# Reading a nanobody interface on TsaE

The surface covered here lies on TsaE, the tRNA threonylcarbamoyladenosine biosynthesis protein, from Porticoccaceae. It centers on a glycine-rich loop, flanked by charged and hydrophobic side chains.

Target sequence: MSQVFSKEITGEEAMVQFGESLGHSLCITPIENVPGDFANGALIFFDGDLGAGKTTLCRGVLQAFGHKGAVKSPTYTLVESYILGAAQLHHFDLYRLGDPEELEFIGIRDYLQPGNYCLIEWPNRGAGILPIPDLKVNIGVTKAGRDVKITAETEVGEFMLSQLAERERN

Starting nanobody (VHH): EVQLVESGGGLVQPGGSLRLSCAASGYTFSEYIMGWYRQAPGKGREFVAAIDDDGDAEYADSVKGRFTISRDNSKNTVYLQMNSLRAEDTAVYYCAALNEDNIDNDYWGQGTQVTVSS

Computed backbone of the complex, before any changes:
């Protein structure tokens, strides 16, 4: 039913807290009866203008998985990886990606293995190589702050979005 | 304190050009992402272009190839060169200073009107 979640967010602290809600929504095992090698994991695209707060939101997600410390976008290195308990998270920033096929050189398919959590800023720079994500996040700059819109693109994404909506109701 | 003052707006015929300027005051200009947003009557603010502290630029699809953003940190000024203007470019254009590391500190100018009319 609800394939889209929207929220207006004002300020840095609120954005990090929303990121934590999103991150907790990703931790649930949505496909527990799927046979084969499938495990938890998610692919999340983060769209938004320069300065919109994509990295701030990603920091909240990482905090939900237990990360402590600074989070900076890996603009020059393309990817920063985190081992947080049993979870592997990979934070990408494709802003400086010249050609989508450069993702093959860094071994993007290894990062996108089932069970991994991938947070990708500037995903359009990887169009043609990147698969369909579970969630698309768009952050718009507004007069009052930021307008966050999250769209589910897969059944796993729909489940995660329903969990987020439930967490944000309280 | 950062203050942003836009100039260079006006009335122009379709296909014409304008150059917007945004003069900033404050010692932190070089640390900010500088951008242009626009707002047409009855619509929300729309992203136009932005340029980061390294000089790398991003554009909305609707203006890509027609508009060019640039910055001069020595003059604390950001520019928007607008070519091949169309009626749908009519809007108030706002200069913005945004800090990706701390979204509490957005700064906005007062806006300058651009009208594209035959």
């Amino acid at each position: 039913m609800s394939q889209v979640f929207s929220k207006e967010i004002t300020g840095e602290e609120a954005m990090v807290q929303f990121g934590e809600s999103l991150g907790h929504s990703l931790c649930i095992t949505p496909i527990e009866n799927v046979p084969g090698d499938f495990a938890n994991g998610a692919l999340i695209f983060f769209d938004g203008d320069l300065g919109a707060g994509k990295t701030t939101l990603c920091r909240g997600v990482l905090q939900a998985f237990g990360h402590k410390g600074a989070v900076k976008s890996p603009t020059y290195t393309l990817v920063e990886s985190y081992i947080l308990g049993a979870a592997q998270l990979h934070h990408f920033d494709l802003y400086r990606l010249g050609d989508p096929e450069e993702l093959e050189f860094i071994g993007i398919r290894d990062y996108l293995q089932p069970g991994n959590y991938c947070l990708i800023e500037w995903p359009n720079r990887g169009a043609g190589i990147l698969p369909i994500p579970d969630l698309k996040v768009n952050i718009g700059v507004t007069k009052a702050g930021r307008d966050v819109k999250i769209t589910a693109e897969t059944e796993v994404g729909e489940f995660m979005l329903s969990q987020l909506a439930e967490r944000e109701r309280n | 304190e950062v203050q942003l003052v836009e100039s260079g707006g006006g009335l122009v015929q379709p296909g014409g050009s304008l150059r917007l300027s945004c003069a900033a005051s404050g010692y932190t200009f070089s640390e900010y992402i500088m951008g242009w947003y626009r707002q047409a009557p009855g619509k929300g603010r729309e992203f136009v272009a932005a340029i980061d502290d390294d000089g790398d630029a991003e554009y909305a699809d609707s203006v890509k190839g027609r508009f060019t953003i640039s910055r001069d940190n020595s003059k604390n000024t950001v520019y928007l060169q607008m070519n091949s203007l169309r009626a749908e470019d009519t809007a108030v254009y706002y200069c913005a200073a945004l800090n990706e590391d701390n979204i509490d500190n957005d700064y906005w100018g007062q806006g300058t009107q651009v009208t594209v009319s035959s």

Numbering is sequential along each chain, without an antibody scheme. Every structure and verdict comes from prediction, and none from experiment. Each candidate is made from the best design so far, the reference, and compared with it.

## D56L/D101E/D106E

Problem: Binder Asp56 in CDR2 contacts target Tyr95 and pairs with Arg96. In CDR3, Asp101 grazes target Glu12, and Asp106 pairs with target Arg146. What follows from leucine at the first site and glutamate at the others?

Solution: The calculation favors this candidate, which becomes the reference. Leu56 lies against target Tyr95 and Arg96, Glu101 reaches target Thr55, Thr56, Arg59 and Lys72, and Glu106 keeps the salt bridge. Binder Glu100 gains hydrogen bonds to the backbone of target Gly51, Ala52 and Gly53. CDR3 seems better seated, though this comparison credits no single substitution.

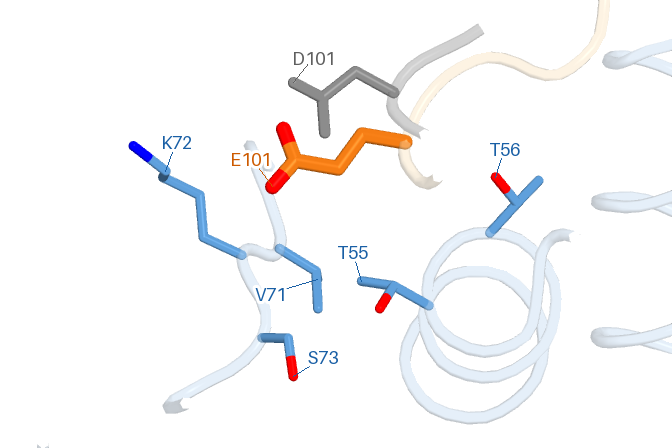
D101E near target Thr55, Thr56 and Lys72, with the old side chain gray, the new one orange and target residues blue. Here and below, any dashes link polar atoms that lie close in one sampled model; some don't hold up in repeat predictions, and the text doesn't count them.

## E106D

Problem: Binder Glu106 forms a salt bridge with target Arg146. Does the length of the acid matter?

Solution: The return to aspartate is disfavored. The bridge survives, but binder Glu100 loses its bonds to target Ala52 and Gly53. The longer acid probably reaches the arginine without displacing CDR3.

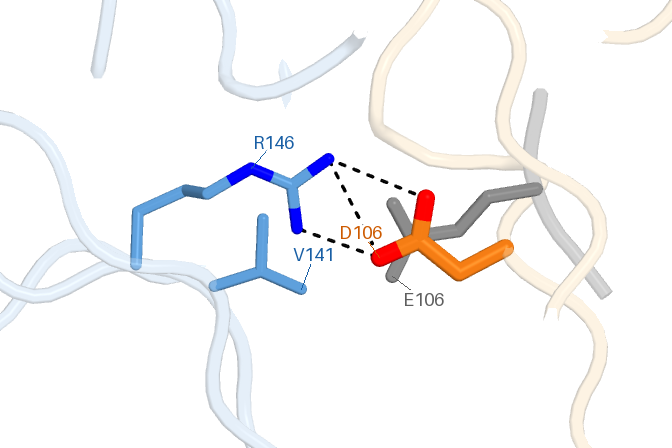
E106D beside target Val141 and Arg146.

## D52V

Problem: Binder Asp52 in CDR2 pairs with target Arg96. What happens with a small hydrocarbon in its place?

Solution: Valine is favored and carried forward. It rests on target Leu50, while binder Glu58 gains contact with that leucine and a hydrogen bond to target Tyr95. Covering Leu50 apparently outweighs the lost salt bridge, perhaps because binder Asp54 also pairs with Arg96.

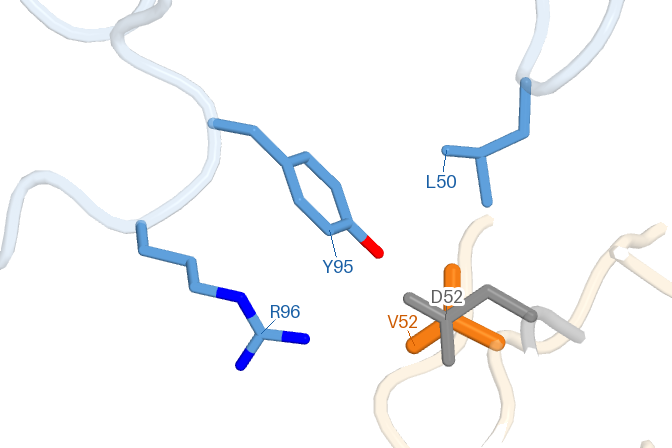
D52V among target Leu50, Tyr95 and Arg96.

## I103V

Problem: Binder Ile103 in CDR3 touches target Gly11, Glu12, Met15 and Arg146. How does a side chain one carbon smaller fare?

Solution: The calculation disfavors it. Val103 loses target Met15 and the backbone hydrogen bond to Glu12, suggesting that isoleucine's extra reach helps fill this site.

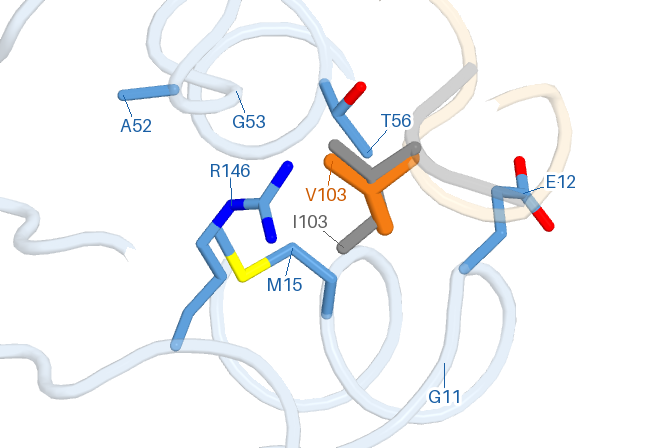
I103V near target Gly11, Glu12 and Met15.

## E100H

Problem: Binder Glu100 in CDR3 hydrogen-bonds to the target backbone from Gly51 through Thr56 and pairs with Lys54, while lying near the like-charged Glu121. What does histidine do here?

Solution: This candidate is disfavored. His100 only skims target Gly51, Thr55 and Ser73, and neighboring binder residues lose contacts too. Glycine-rich loops often cradle anions with their backbone amides, so a carboxylate probably fits where an imidazole does not.

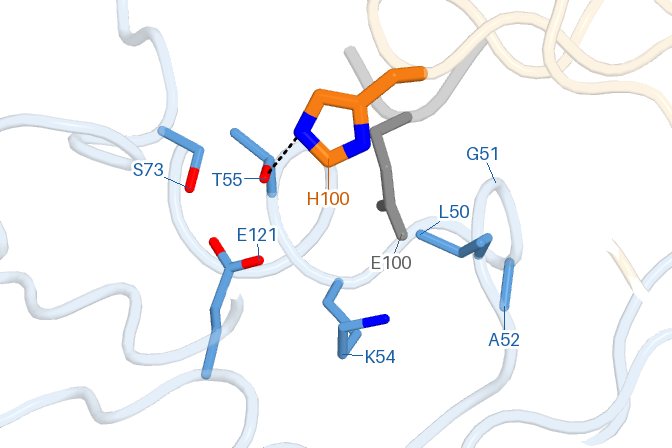
E100H beside target Gly51, Lys54 and Thr55.

## V52Q

Problem: Binder Val52 sits against target Leu50. How does a longer, polar side chain compare?

Solution: Glutamine is disfavored by the calculation. It touches target Leu50 and Tyr95, and binder Asp54 and Leu56 gain hydrogen bonds, but binder Glu58 loses its bond to Tyr95. The contacts give no clear explanation, though a compact nonpolar group may suit Leu50 better.

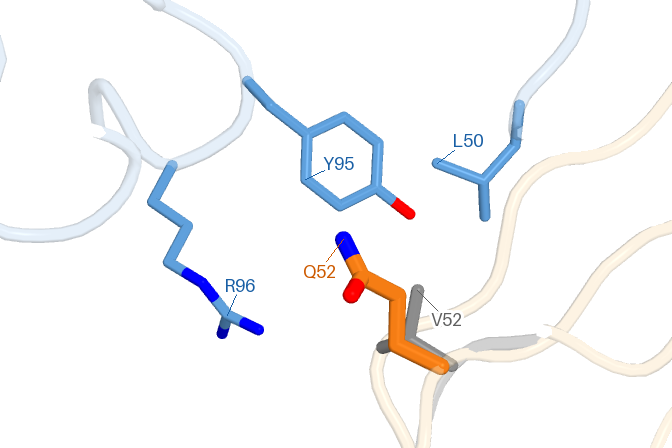
V52Q with target Leu50, Tyr95 and Arg96.

## N102Y

Problem: Binder Asn102 in CDR3 touches target Glu12 and bonds through its backbone to target Thr56. What does an aromatic ring change?

Solution: The calculation favors tyrosine, making this the new reference. Tyr102 keeps those contacts and adds target Arg59, while binder Ile103 now reaches target Thr56. Binder Tyr37 gives up its hydrogen bond to target Asp49. A flat ring against the arginine plausibly steadies CDR3.

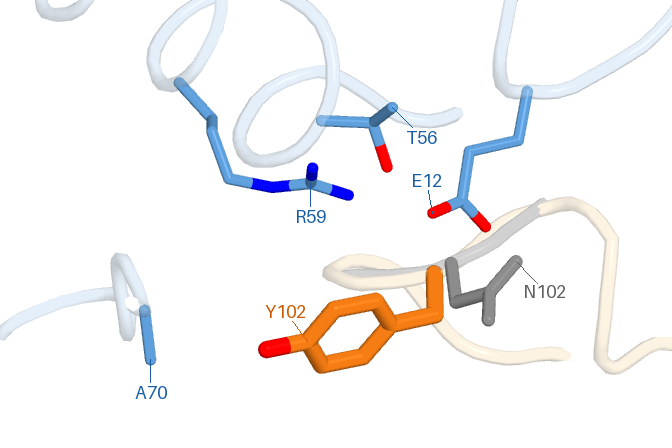
N102Y near target Glu12, Thr56 and Arg59.

## I33V/L98F/Y102S

Problem: Binder Ile33 in CDR1 touches target Leu50. In CDR3, Leu98 touches target Gly51, and Tyr102 meets target Glu12, Thr56 and Arg59. What comes of shrinking the first and last while enlarging Leu98?

Solution: The combination is strongly disfavored. Val33 keeps target Leu50 and Phe98 adds target Val141, but Ser102 has only a hydrogen bond to target Glu12. Binder Glu100 loses part of its hold on the loop. Either CDR3 substitution could be responsible, and Val33 is not cleared.

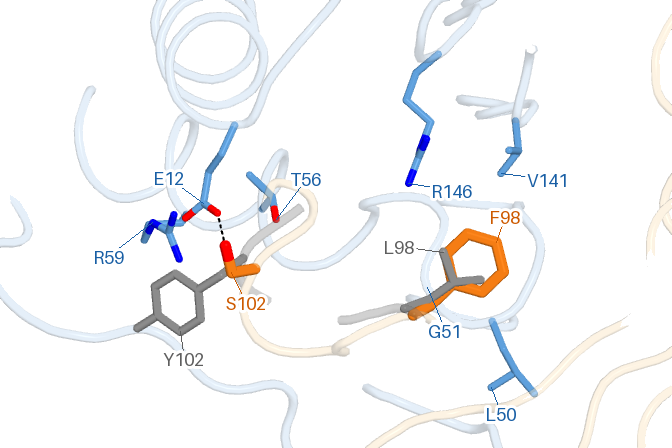
L98F and Y102S with target Glu12, Gly51, Arg59 and Val141.

## I103R

Problem: Binder Ile103 now nestles against target Gly11, Glu12, Met15 and Thr56. How does a positive charge fare beside that glutamate?

Solution: Arginine is heavily disfavored. It makes just glancing contact with target Glu12, binder Tyr102 takes up target Gly11 and Met15, and binder Glu100 loses its bond to target Gly51. A long, charged chain seems unable to settle here, so CDR3 rearranges.

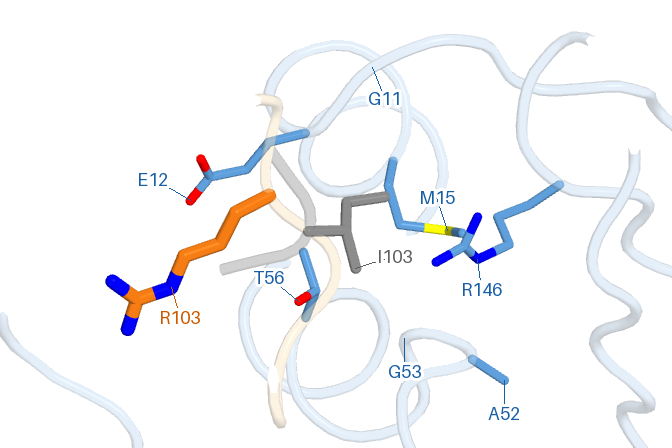
I103R near target Glu12, Met15 and Arg146.

## I103S

Problem: Binder Ile103 also bonds through its backbone to target Glu12. What about a small hydroxyl side chain here?

Solution: The calculation disfavors serine by a wide margin. Ser103 scarcely meets target Glu12, and binder Glu100 again lets go of target Gly51. Lost hydrophobic bulk probably unsettles the loop.

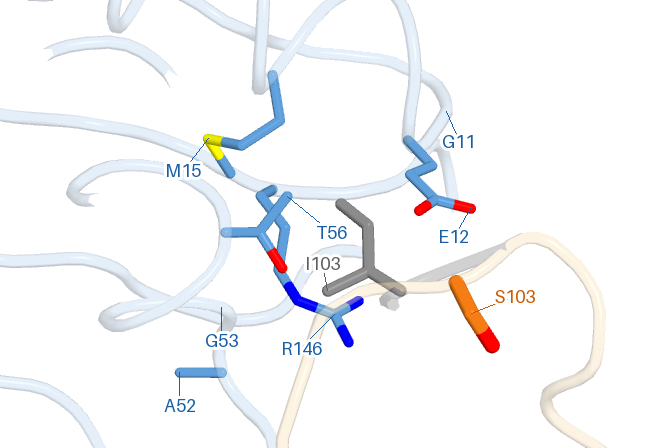
I103S with target Gly11, Glu12 and Met15.

## Y102I

Problem: Binder Tyr102 lies against target Glu12 and Arg59, its backbone bonded to Thr56. Is a branched hydrocarbon equivalent?

Solution: This candidate is strongly disfavored. Ile102 merely brushes target Glu12 and Thr56, and binder Glu100, Ile103 and Asp104 each lose contacts. Since asparagine held the backbone bond without a ring, branching next to the backbone may be the difficulty.

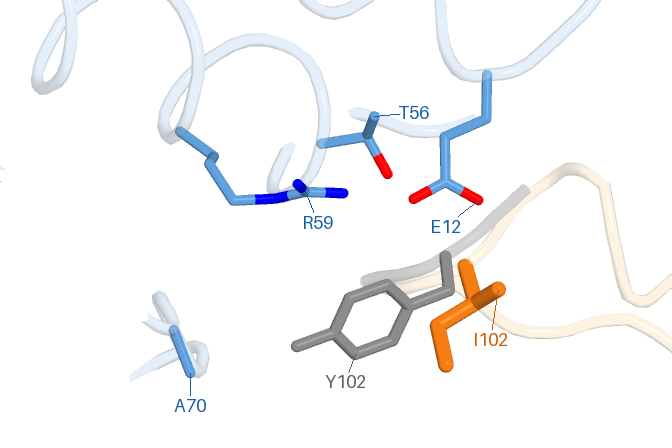
Y102I beside target Glu12, Thr56 and Arg59.

## I103G

Problem: Binder Ile103 covers target Gly11, Glu12, Met15 and Thr56. What follows if its side chain is removed?

Solution: Glycine is sharply disfavored. Only a faint contact with target Glu12 remains, and binder Glu100 loses target Gly51. Together, the variants here suggest a need for nonpolar bulk, which valine partly supplies.

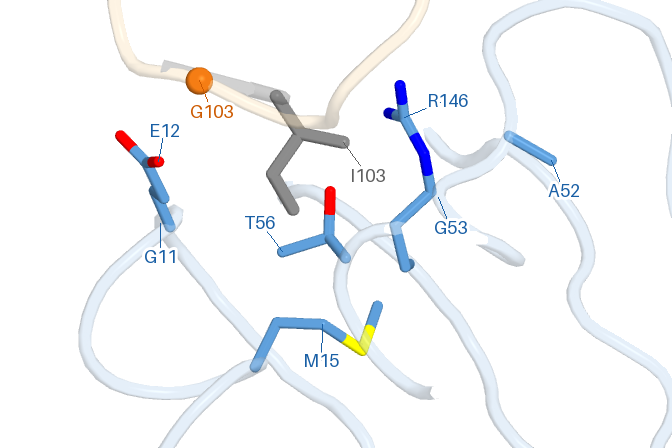
I103G near target Gly11, Met15 and Thr56.

## E58A/Y102G/E106Q

Problem: Binder Glu58 in CDR2 touches target Leu50, Tyr95 and Trp122 and pairs with Arg125. Binder Tyr102 meets target Glu12, Thr56 and Arg59, and binder Glu106 pairs with target Arg146. What results from trimming the first two and neutralizing the third?

Solution: The calculation strongly disfavors the set. Ala58 and Gly102 retain only marginal contact, while Gln106 hydrogen-bonds to target Arg146 and the Gly51 backbone. Binder Glu100 loses target Ala52 and Gly53. Lost charge pairing and packing probably add up, but their shares cannot be separated.

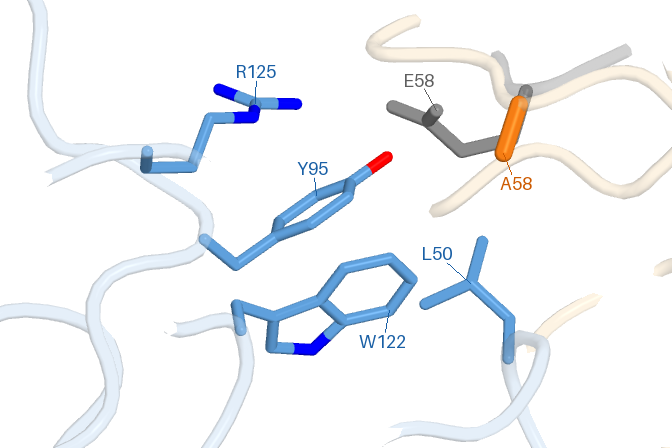
E58A among target Leu50, Tyr95, Trp122 and Arg125.

## L56M

Problem: Binder Leu56 rests against target Tyr95 and Arg96. How does flexible methionine compare?

Solution: The calculation is essentially indifferent, and leucine stays. Met56 touches the same residues, suggesting that either nonpolar shape serves.

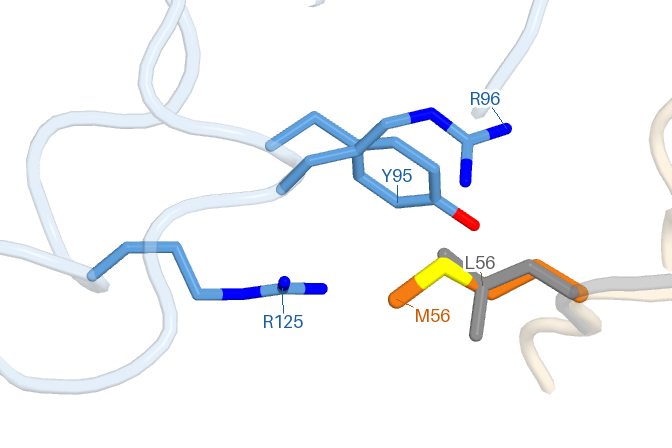
L56M beside target Tyr95 and Arg96.

## E100I/E101L/Y102P

Problem: Binder Glu100 grips the target's glycine-rich loop, Glu101 contacts target Thr55, Thr56, Arg59, Lys72 and Ser73, and Tyr102 meets target Glu12, Thr56 and Arg59. What if this whole stretch becomes nonpolar?

Solution: The candidate is heavily disfavored. The prediction cannot place it reliably, so no new contacts can be read. Removing the carboxylates and, with proline, a backbone amide hydrogen plausibly dismantles the bonding network.

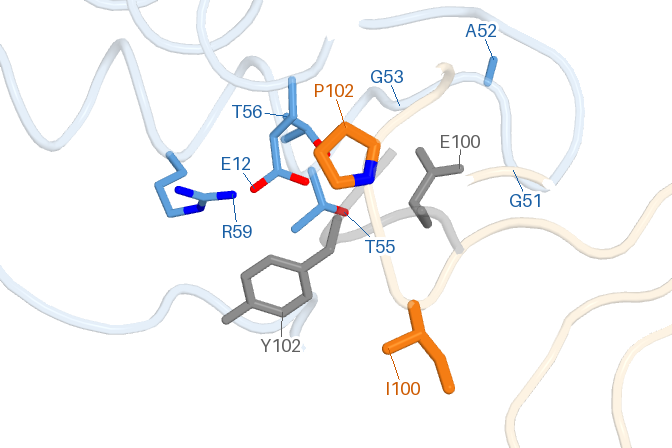
E100I and Y102P laid onto the reference pose, near target Gly51, Gly53, Thr56 and Arg59.

## E101W

Problem: Binder Glu101 touches target Thr55 and Lys72, hydrogen-bonds to the Ser73 backbone, and uses its own backbone to bond to target Thr56 and Arg59. What does a large ring do here?

Solution: Tryptophan is strongly disfavored by the calculation. It keeps these contacts except the bond to target Ser73, while binder Glu100 loses target Ala52 and Gly53. Its bulk may push that neighbor partly out of the loop.

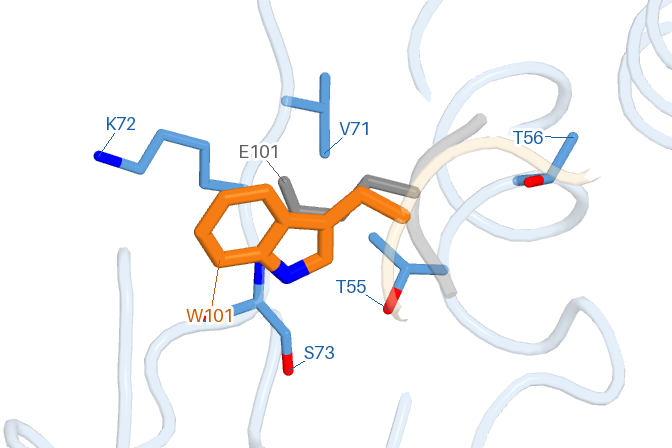
E101W with target Thr55, Lys72 and Ser73.

## V52P/L98D/D104N

Problem: Binder Val52 touches target Leu50, and binder Leu98 touches target Gly51. Binder Asp104 in CDR3 hydrogen-bonds with target Glu12 despite their like charges. How do proline, an added acid and a neutral amide fare together?

Solution: The calculation disfavors them strongly and gives no dependable arrangement of the complex. Proline might distort CDR2, or Asp98 might repel binder Glu100, but no contacts are available to test either idea.

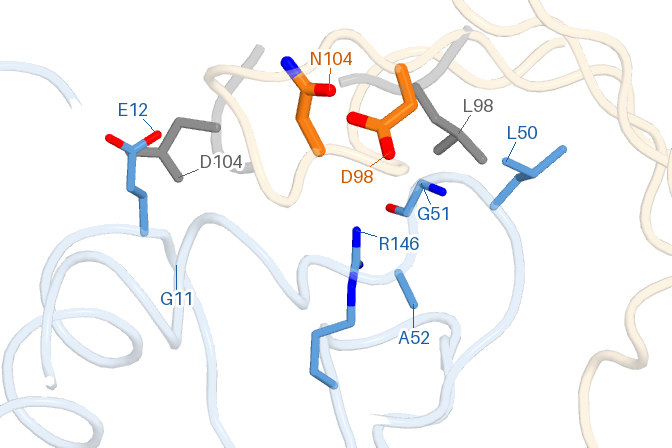
D104N and L98D laid onto the reference pose, near target Glu12, Leu50 and Gly51.

## What this surface asks of a binder

The best design carries D52V/D56L/D101E/N102Y/D106E. The calculation favors it far above the start and predicts its interface with confidence.

Final sequence: EVQLVESGGGLVQPGGSLRLSCAASGYTFSEYIMGWYRQAPGKGREFVAAIVDDGLAEYADSVKGRFTISRDNSKNTVYLQMNSLRAEDTAVYYCAALNEEYIDNEYWGQGTQVTVSS

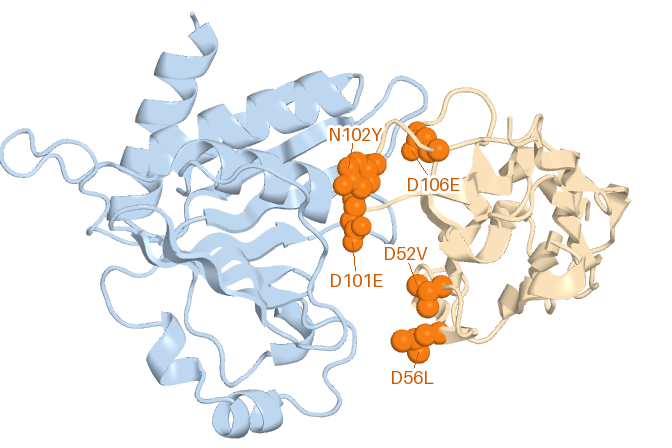
The final complex, with the target pale blue, the binder pale orange and side chains that differ from the start as orange spheres.

The predictions favor an interface carried by CDR3. Binder Glu100 sets a carboxylate in the target's glycine-rich loop, and binder Glu101 adds a slender acid near target Lys72 and Ser73. Binder Tyr102 supplies a ring against target Arg59, and binder Ile103 provides nonpolar bulk at target Gly11 and Met15. Opposite target Arg146, the longer acid is preferred at binder position 106.

In CDR2, the predictions favor compact, nonpolar Val52 against target Leu50 and accept leucine or methionine at position 56. Binder Asp54 and Glu58 pair with target Arg96 and Arg125, although neither is tested alone.

They argue against histidine at binder position 100, tryptophan at 101, isoleucine at 102, and smaller or positively charged residues at 103. Above all, avoid changes that loosen binder Glu100 from the target loop, a loss that repeatedly accompanies weaker predicted binding.